The target was a DUF3791 domain-containing protein from Bacteroidales.

Target sequence: MNEQIDIPAELYEDEVVCFFADRYHTSTENVVRCFLVQDGICPEQENEPITFRLEDNEMEIMRGLIYGSHS

Starting nanobody, numbered sequentially rather than by an antibody scheme: QVQLVETGGGLVQAGGSLRLSCAASGNLSDIQLTGWYRQAPGKQRELVAAINRDGITIYADSVQGRFTISRDNAKNAVYLQMNSLTPEDTAVYFCNAFLTRRLGPLWQKLYWGQGTQVTVSS

Computed backbone of the complex, before any changes:
């Protein structure tokens, strides 16, 4: 388990993250988890499979929200 | 110290077009992510489109192909070109923006505009 990223609670209520959750008929928690798996930060858990995939443009938007771009 | 100002709303007939502008004022560095949202009476606010500093975009399914979000990095301004408008597009349109000049995590420095009314008559 990769523990390098600490996800703030506010991200789970972000309107863009909510938009992805609605689009994929899932929770904001699953959107963030999907991002972390797709970005290689966390492994996919066998008992919690990922049932959707963020497209490349959606991944870039999520990277900005979670990591920021630069200081 | 930073304000977002939406302009370009108004009344238009169905089939018409409008161009919304969202400009940041004050001392700012750069908009990292901005979005246009809309809220119709009695409904929840919904994302219409978003664009990041590299020009990567997302669109709500209901506006795909009709609306275009774009940005002018020199002006730190973001635009929403709305074509083929229908009465279902009637709403108050808001922009928001994450800016880099603030200390702390980017997503915690979200700024919202006050909104601009778009009314599409049949």

Every structure and every gain, loss or lack of effect described here was computed, not measured.

## Design 1

The nanobody replacements p.Leu33Asp, p.Ile58Arg and p.Tyr59Leu together greatly reduced predicted binding. Leu33 in CDR1 had rested against target Ile61 and Leu65, Ile58 in CDR2 against target Phe19 and Phe20, and the Tyr59 backbone had hydrogen-bonded to target Arg23. The variant could not be placed reliably. Charges at two hydrophobic contacts were a plausible cause, although no replacement was isolated.

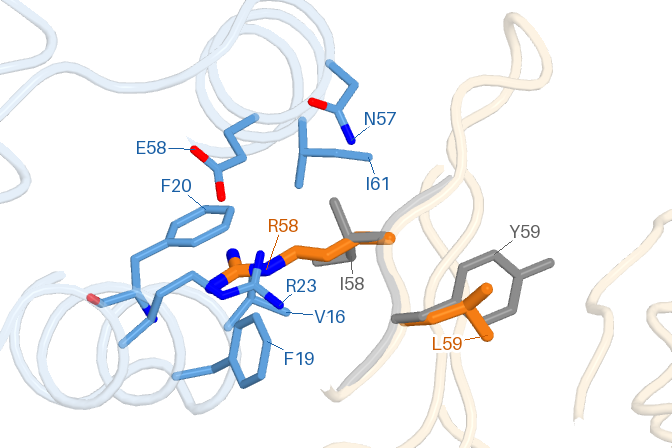
p.Ile58Arg and p.Tyr59Leu overlaid on the earlier pose near target Phe19, Phe20 and Arg23, with old side chains gray, new ones orange and target residues blue. In every panel, a dashed line is a polar contact in that particular model; the text follows the consensus of the predictions, so the two can differ.

## Design 2

With p.Thr57Val in CDR2, predicted binding was essentially unchanged. Valine kept the backbone hydrogen bond to target Asn57, which evidently did not need the threonine hydroxyl. The starting sequence remained the working design.

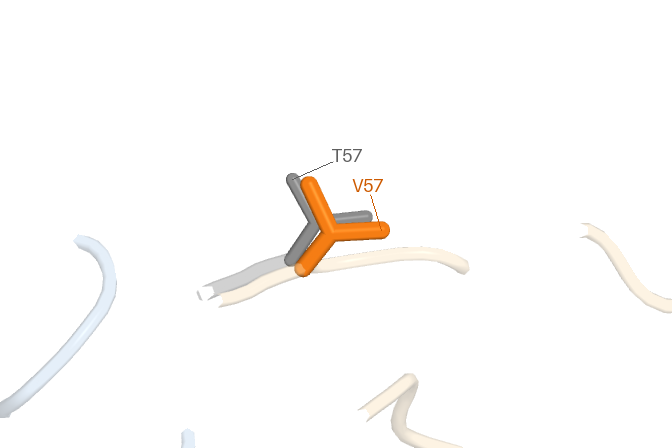
p.Thr57Val, with no target residue close enough to be drawn.

## Design 3

The CDR3 replacement p.Thr100Val was predicted to improve binding. Threonine had only grazed target Ser69, whereas valine lay against target Gly68. Nanobody Gln32 also gained contacts with target Gly64 and Ser69, and Leu33 with target Val16. Exchanging a hydroxyl for a methyl group may have allowed a closer fit against the exposed backbone at glycine. This became the working design.

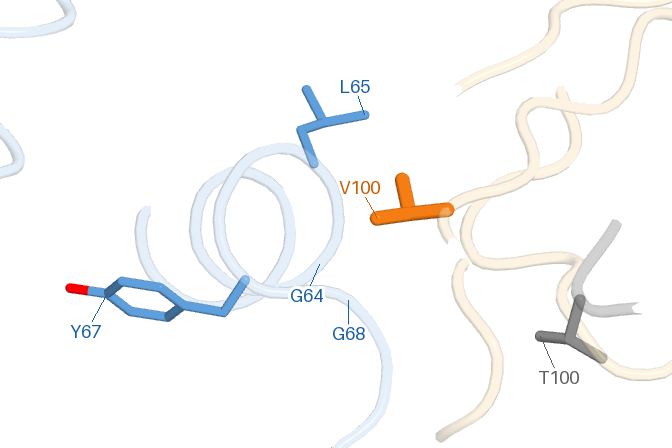
p.Thr100Val near target Leu65 and Gly68, with the old binder overlaid on the new pose.

## Design 4

Combining p.Leu33Glu with p.Tyr59Arg was predicted to be severely damaging. No dependable pose emerged to preserve the contacts of Leu33 with target Val16, Ile61 and Leu65, or the backbone bond from position 59 to target Arg23. Burying a carboxylate among hydrocarbon side chains is costly, and the new arginine might have repelled Arg23, but their effects could not be separated.

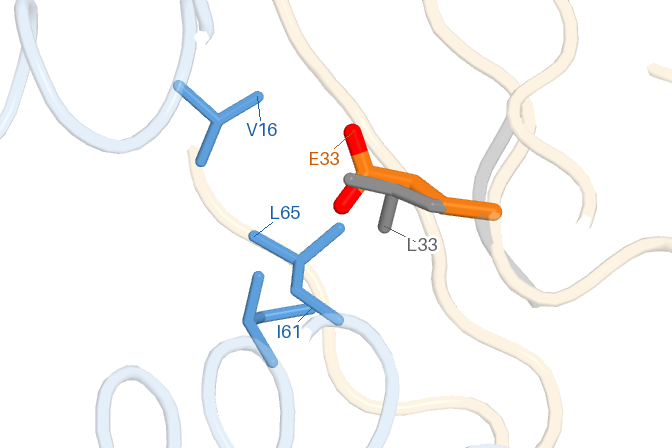
p.Leu33Glu overlaid on the earlier pose beside target Val16, Ile61 and Leu65.

## Design 5

The design carrying p.Gln32Asn in CDR1 ranked worse. Glutamine had lain along target Gly64, Gly68 and Ser69, hydrogen-bonding to the Ser69 backbone. Asparagine bonded to Ser69 and the Gly64 backbone but no longer nestled against the glycines. The shorter amide apparently covered this surface less well.

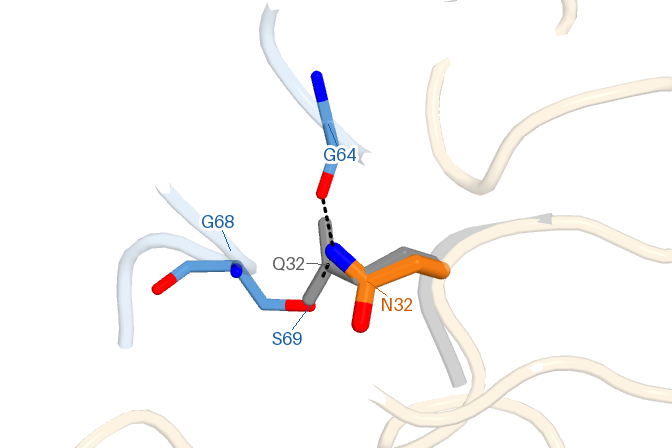
p.Gln32Asn beside target Gly64, Gly68 and Ser69.

## Design 6

Together, p.Ile58Asn, p.Phe98Arg and p.Gln108Val were expected to reduce affinity sharply. Ile58 had met target Phe19 and Phe20. In CDR3, Phe98 had covered target Leu65, while Gln108 had touched target Pro8 and bonded to the Leu65 backbone. The variant had no convincing pose, perhaps because two hydrophobic contacts turned polar as a hydrogen-bonding side chain was removed.

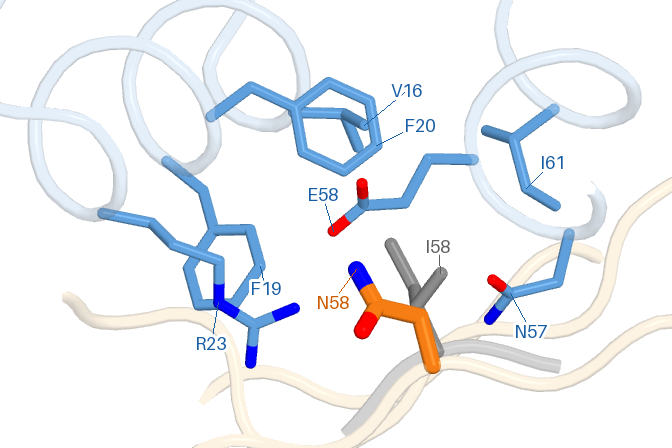
p.Ile58Asn overlaid on the earlier pose near target Phe19 and Phe20.

## Design 7

On its own, p.Ile58Met greatly reduced predicted binding. Methionine still met target Phe19 and Phe20 and also reached Ile61, but nanobody Asn52 lost contact with target Ile61, and Leu106 with target Pro8. Hydrophobicity alone was thus insufficient. The site seemed to favor the branched shape of isoleucine over a longer, flexible chain.

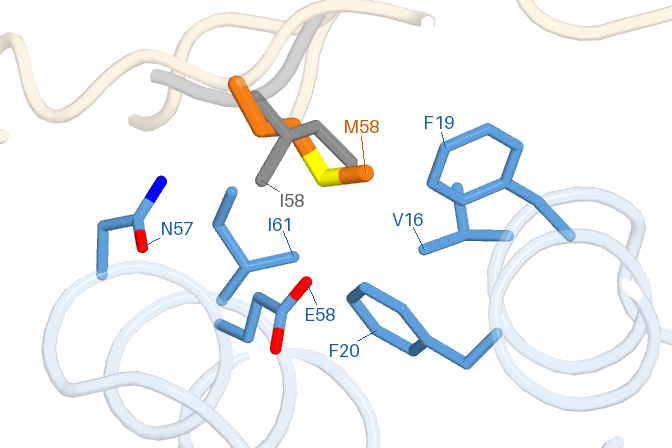
p.Ile58Met among target Phe19, Phe20 and Ile61.

## Design 8

The replacement p.Leu33Phe was predicted to impair binding substantially. The ring kept leucine's contacts with target Val16 and Ile61 but not Leu65. Nanobody Gln32 and Arg53 also lost interactions with target Ser69, as did Leu106 with target Pro8. A bulky, rigid side chain probably disturbed the seating of the loops.

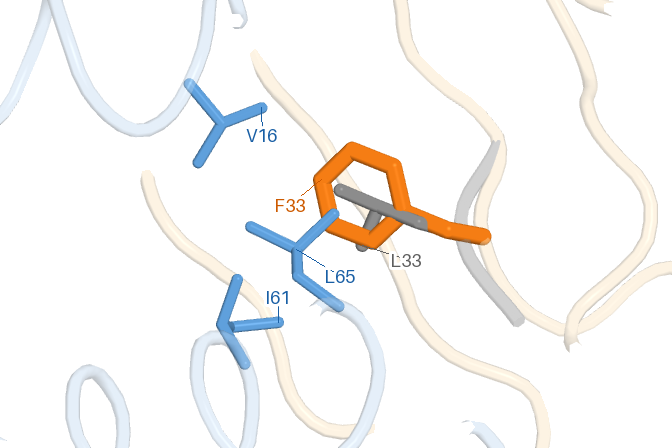
p.Leu33Phe beside target Val16, Ile61 and Leu65.

## Design 9

In CDR2, p.Tyr59Asn was predicted to be tolerated, with no clear gain. The hydrogen bond to target Arg23 came from the backbone and survived removal of the ring. This suggested that the partner replacements mattered more in designs 1 and 4, although leucine and arginine were never tried here alone. The working design kept tyrosine.

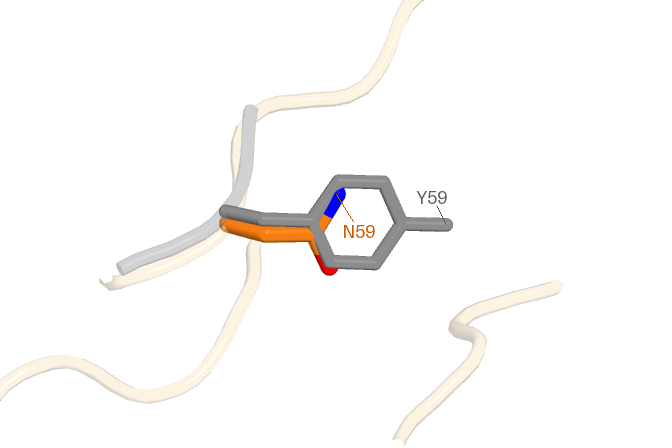
p.Tyr59Asn, with no target residue near enough to be shown.

## Design 10

The CDR2 pair p.Arg53Ser and p.Ile58Val ranked far worse. Serine only brushed target Ser69, to which arginine had hydrogen-bonded, and valine touched target Ile61 instead of Phe19 and Phe20. Nanobody Gln32, Asn52 and Val100 lost contacts too. Both new side chains may have been too short for their former partners, and either could have driven the decline.

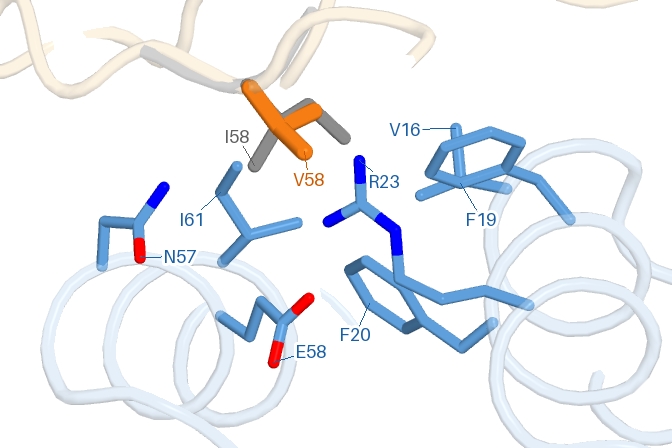
p.Ile58Val near target Phe19, Phe20 and Ile61.

## Design 11

In CDR3, p.Leu106Tyr with p.Gln108Arg was expected to enhance affinity. Arg108 formed a salt bridge with target Asp14, replacing glutamine's contacts with target Pro8 and the Leu65 backbone. Tyr106 found no stable partner, whereas leucine had touched Pro8, and nanobody Gln32 and Arg53 lost interactions with target Ser69. The charge pair was a plausible but unproven source of the gain. Both replacements entered the working design.

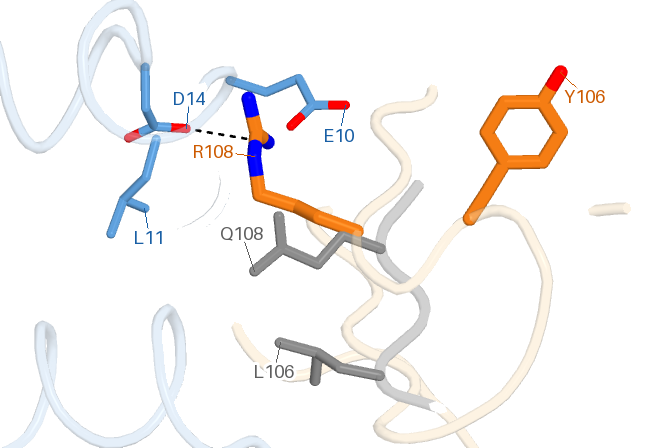
p.Leu106Tyr and p.Gln108Arg near target Glu10, Leu11 and Asp14, with the old binder overlaid on the new pose.

## Design 12

Predicted binding was about the same after p.Phe98Met and p.Leu110Tyr in CDR3. Methionine preserved the contact with target Leu65. Unlike the unengaged leucine, Tyr110 lay against target Asp14 and Glu15 and hydrogen-bonded to Asp14. Nanobody Arg108 gained a bond to the target Glu10 backbone, but framework Trp112 lost target Glu15. Gains and losses may have cancelled, and neither replacement was kept.

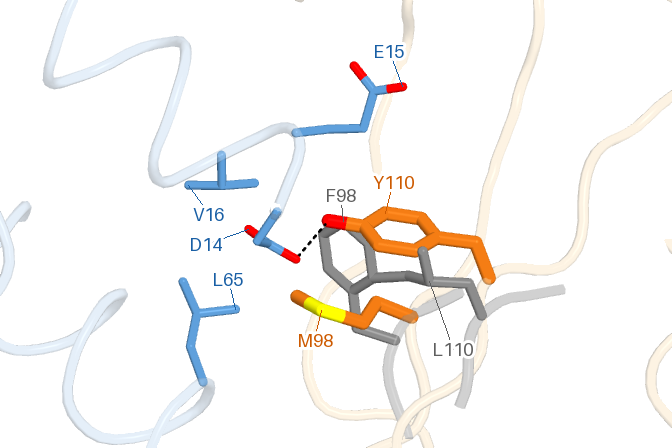
p.Phe98Met and p.Leu110Tyr near target Asp14, Glu15 and Leu65.

## Design 13

The CDR2 replacement p.Asn52Ser was predicted to be highly damaging. Asparagine had pressed against target Ile61, which serine scarcely reached. Although polar, asparagine apparently supplied useful bulk at this spot.

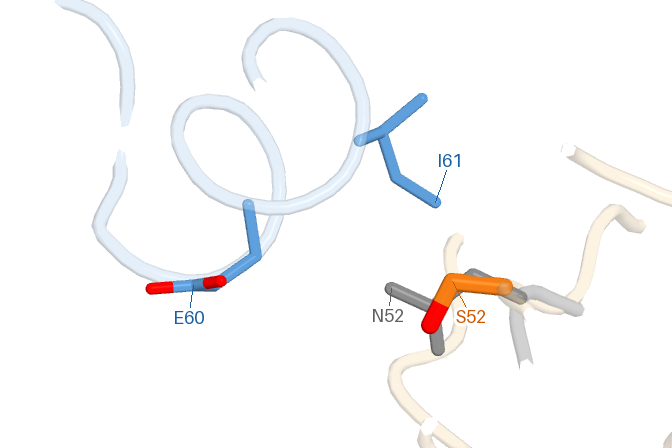
p.Asn52Ser beside target Glu60 and Ile61.

## Design 14

Introduced into the current working design, p.Leu33Phe again ranked far worse. Leucine and phenylalanine both touched target Ile61, so the contacts did not explain the loss. The agreement with design 8 nevertheless suggested a poor fit for the ring.

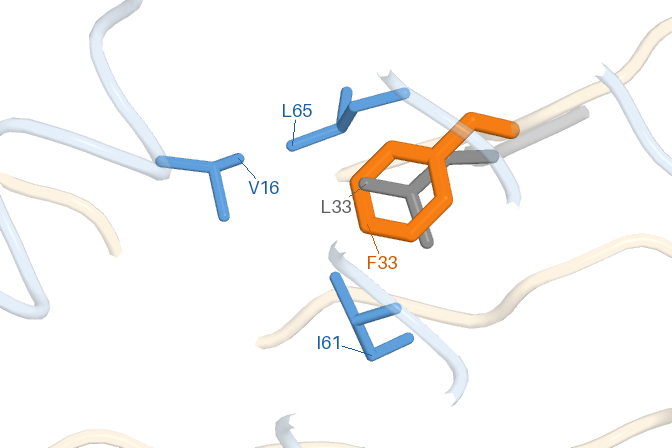
p.Leu33Phe near target Val16, Ile61 and Leu65.

## Design 15

With p.Leu33Val, p.Asp54Gly and p.Phe98Ile, predicted binding was improved. Val33 met target Leu65 rather than Ile61, and Ile98 retained the Leu65 contact. In CDR2, Gly54 gave up a hydrogen bond to target His70 but removed a negative charge close to target Glu60. Nanobody Ile58 gained contact with target Glu58, and Arg102 bonded to the backbones of target Asp6 and Ile66. Less repulsion and more compact side chains could both have helped. All three replacements joined the working design, their individual contributions unresolved.

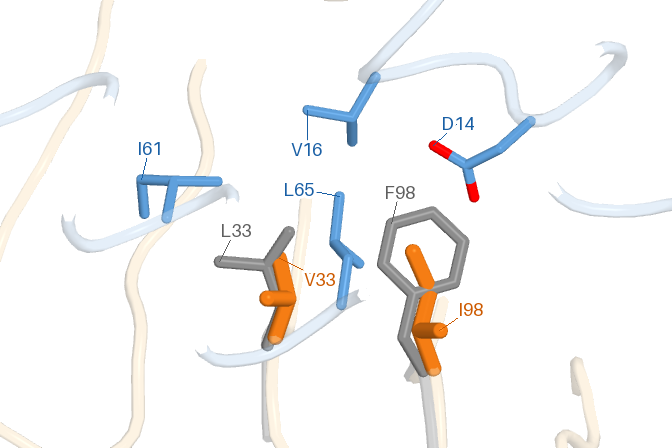
p.Phe98Ile and p.Leu33Val near target Val16, Ile61 and Leu65.

## Design 16

Pairing p.Gln32Asn with p.Asn52Ser was expected to reduce affinity greatly. The nanobody shifted: residue 32 left target Gly64, Gly68 and Ser69 to hydrogen-bond with Glu15, while residue 52 left target Ile61 and only skimmed Glu15 and Val16. Nanobody Val100 lost target Leu65, and Arg102 lost its bonds to the target backbone. Each shortening had been unfavorable alone, suggesting that both original side chains helped hold the pose.

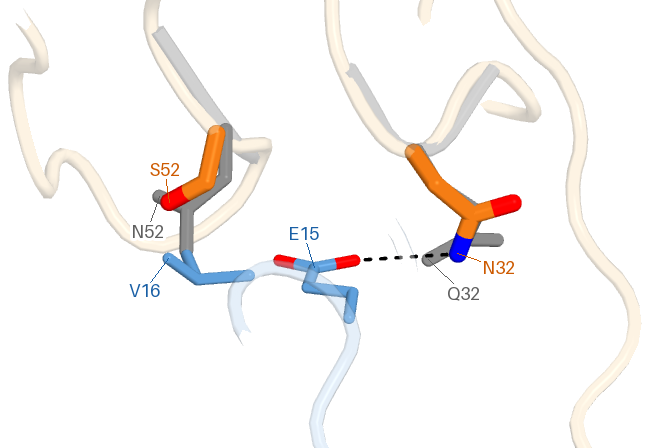
p.Gln32Asn and p.Asn52Ser near target Glu15 and Val16, with the old binder overlaid on the new pose.

## Design 17

The replacement p.Arg53Lys left predicted binding essentially unchanged. Lysine hydrogen-bonded to target Ser69, which arginine now only grazed. Either long, basic side chain seemed acceptable, and the working design retained arginine.

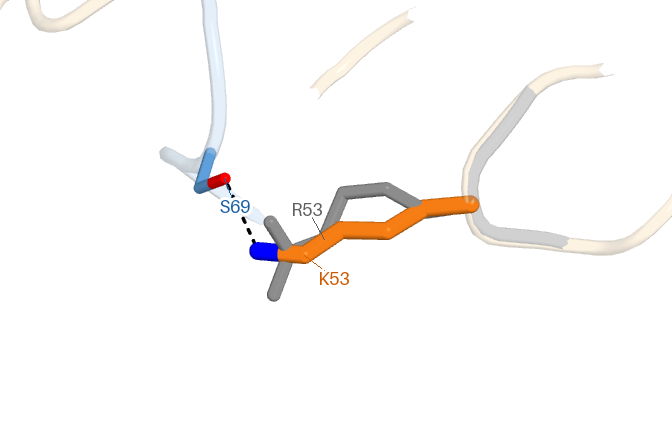
p.Arg53Lys beside target Ser69.

## Design 18

In CDR2, p.Ile56Val was predicted to be tolerated, without benefit. Valine maintained the contacts with target Asn57 and Glu60, so the extra carbon of isoleucine appeared dispensable. The replacement was not carried forward.

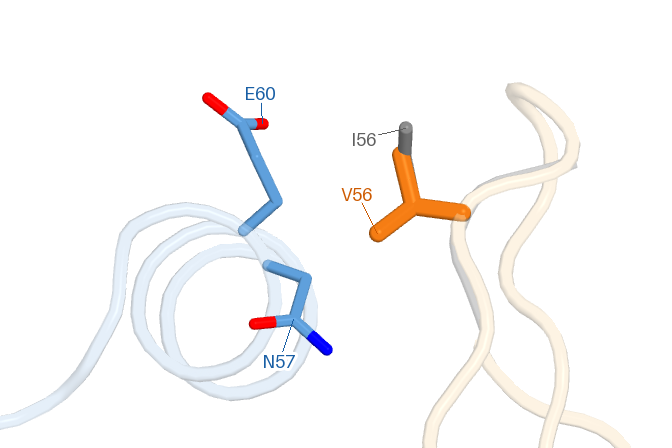
p.Ile56Val beside target Asn57 and Glu60.

## Design 19

Together, p.Ile58Pro and p.Arg102Pro were predicted to impair binding severely. Ile58 had contacted target Phe19, Phe20, Glu58 and Ile61, while Arg102 in CDR3 had lain against target Tyr67 and bonded to the Asp6 and Ile66 backbones. No trustworthy pose remained. Proline cannot donate hydrogen bonds and restricts the backbone, so either replacement might have disrupted its loop.

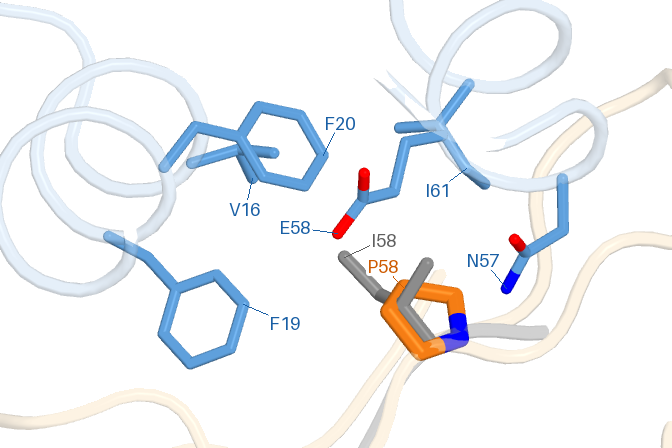
p.Ile58Pro overlaid on the earlier pose near target Phe19, Phe20, Glu58 and Ile61.

## The resulting nanobody

Design 15 was the best overall, ranking far better than the start, with a confidently predicted interface. It carried p.Leu33Val, p.Asp54Gly, p.Phe98Ile, p.Thr100Val, p.Leu106Tyr and p.Gln108Arg.

Final sequence: QVQLVETGGGLVQAGGSLRLSCAASGNLSDIQVTGWYRQAPGKQRELVAAINRGGITIYADSVQGRFTISRDNAKNAVYLQMNSLTPEDTAVYFCNAILVRRLGPYWRKLYWGQGTQVTVSS

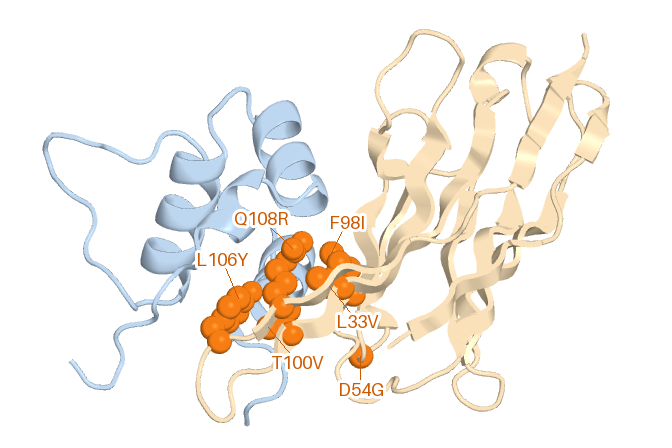
The final complex, with the target pale blue, the nanobody pale orange and side chains that differ from the start as orange spheres.

The predictions favored closely fitted aliphatic side chains on the target's hydrophobic helical surface. Nanobody Ile58 met target Phe19, Phe20 and Ile61, and every design that replaced it ranked far worse. Val33, Ile98 and Val100 gathered around target Leu65, with Val100 the only replacement shown to help by itself. Asn52 against target Ile61 and Gln32 along target Gly64 to Ser69 were both favored over shorter side chains.

Around this core, the preferred model paired nanobody Arg108 with target Asp14, framework Arg45 with target Glu15, and framework Asp61 with target Arg23. Nanobody Arg102 bonded to the target backbone, as did Tyr106, which now also lay against target Pro8 and Ile66. None of these was tested alone. Nanobody positions 53, 56, 57 and 59 each accepted a replacement, the last two binding through their backbones.

The predictions argued against an aromatic ring at nanobody position 33, methionine at 58, and shortening at 32 or 52. Less directly, from combined replacements, they discouraged charges at 33, 58 or 98, proline at 58 or 102, and an acidic residue at 54 beside target Glu60.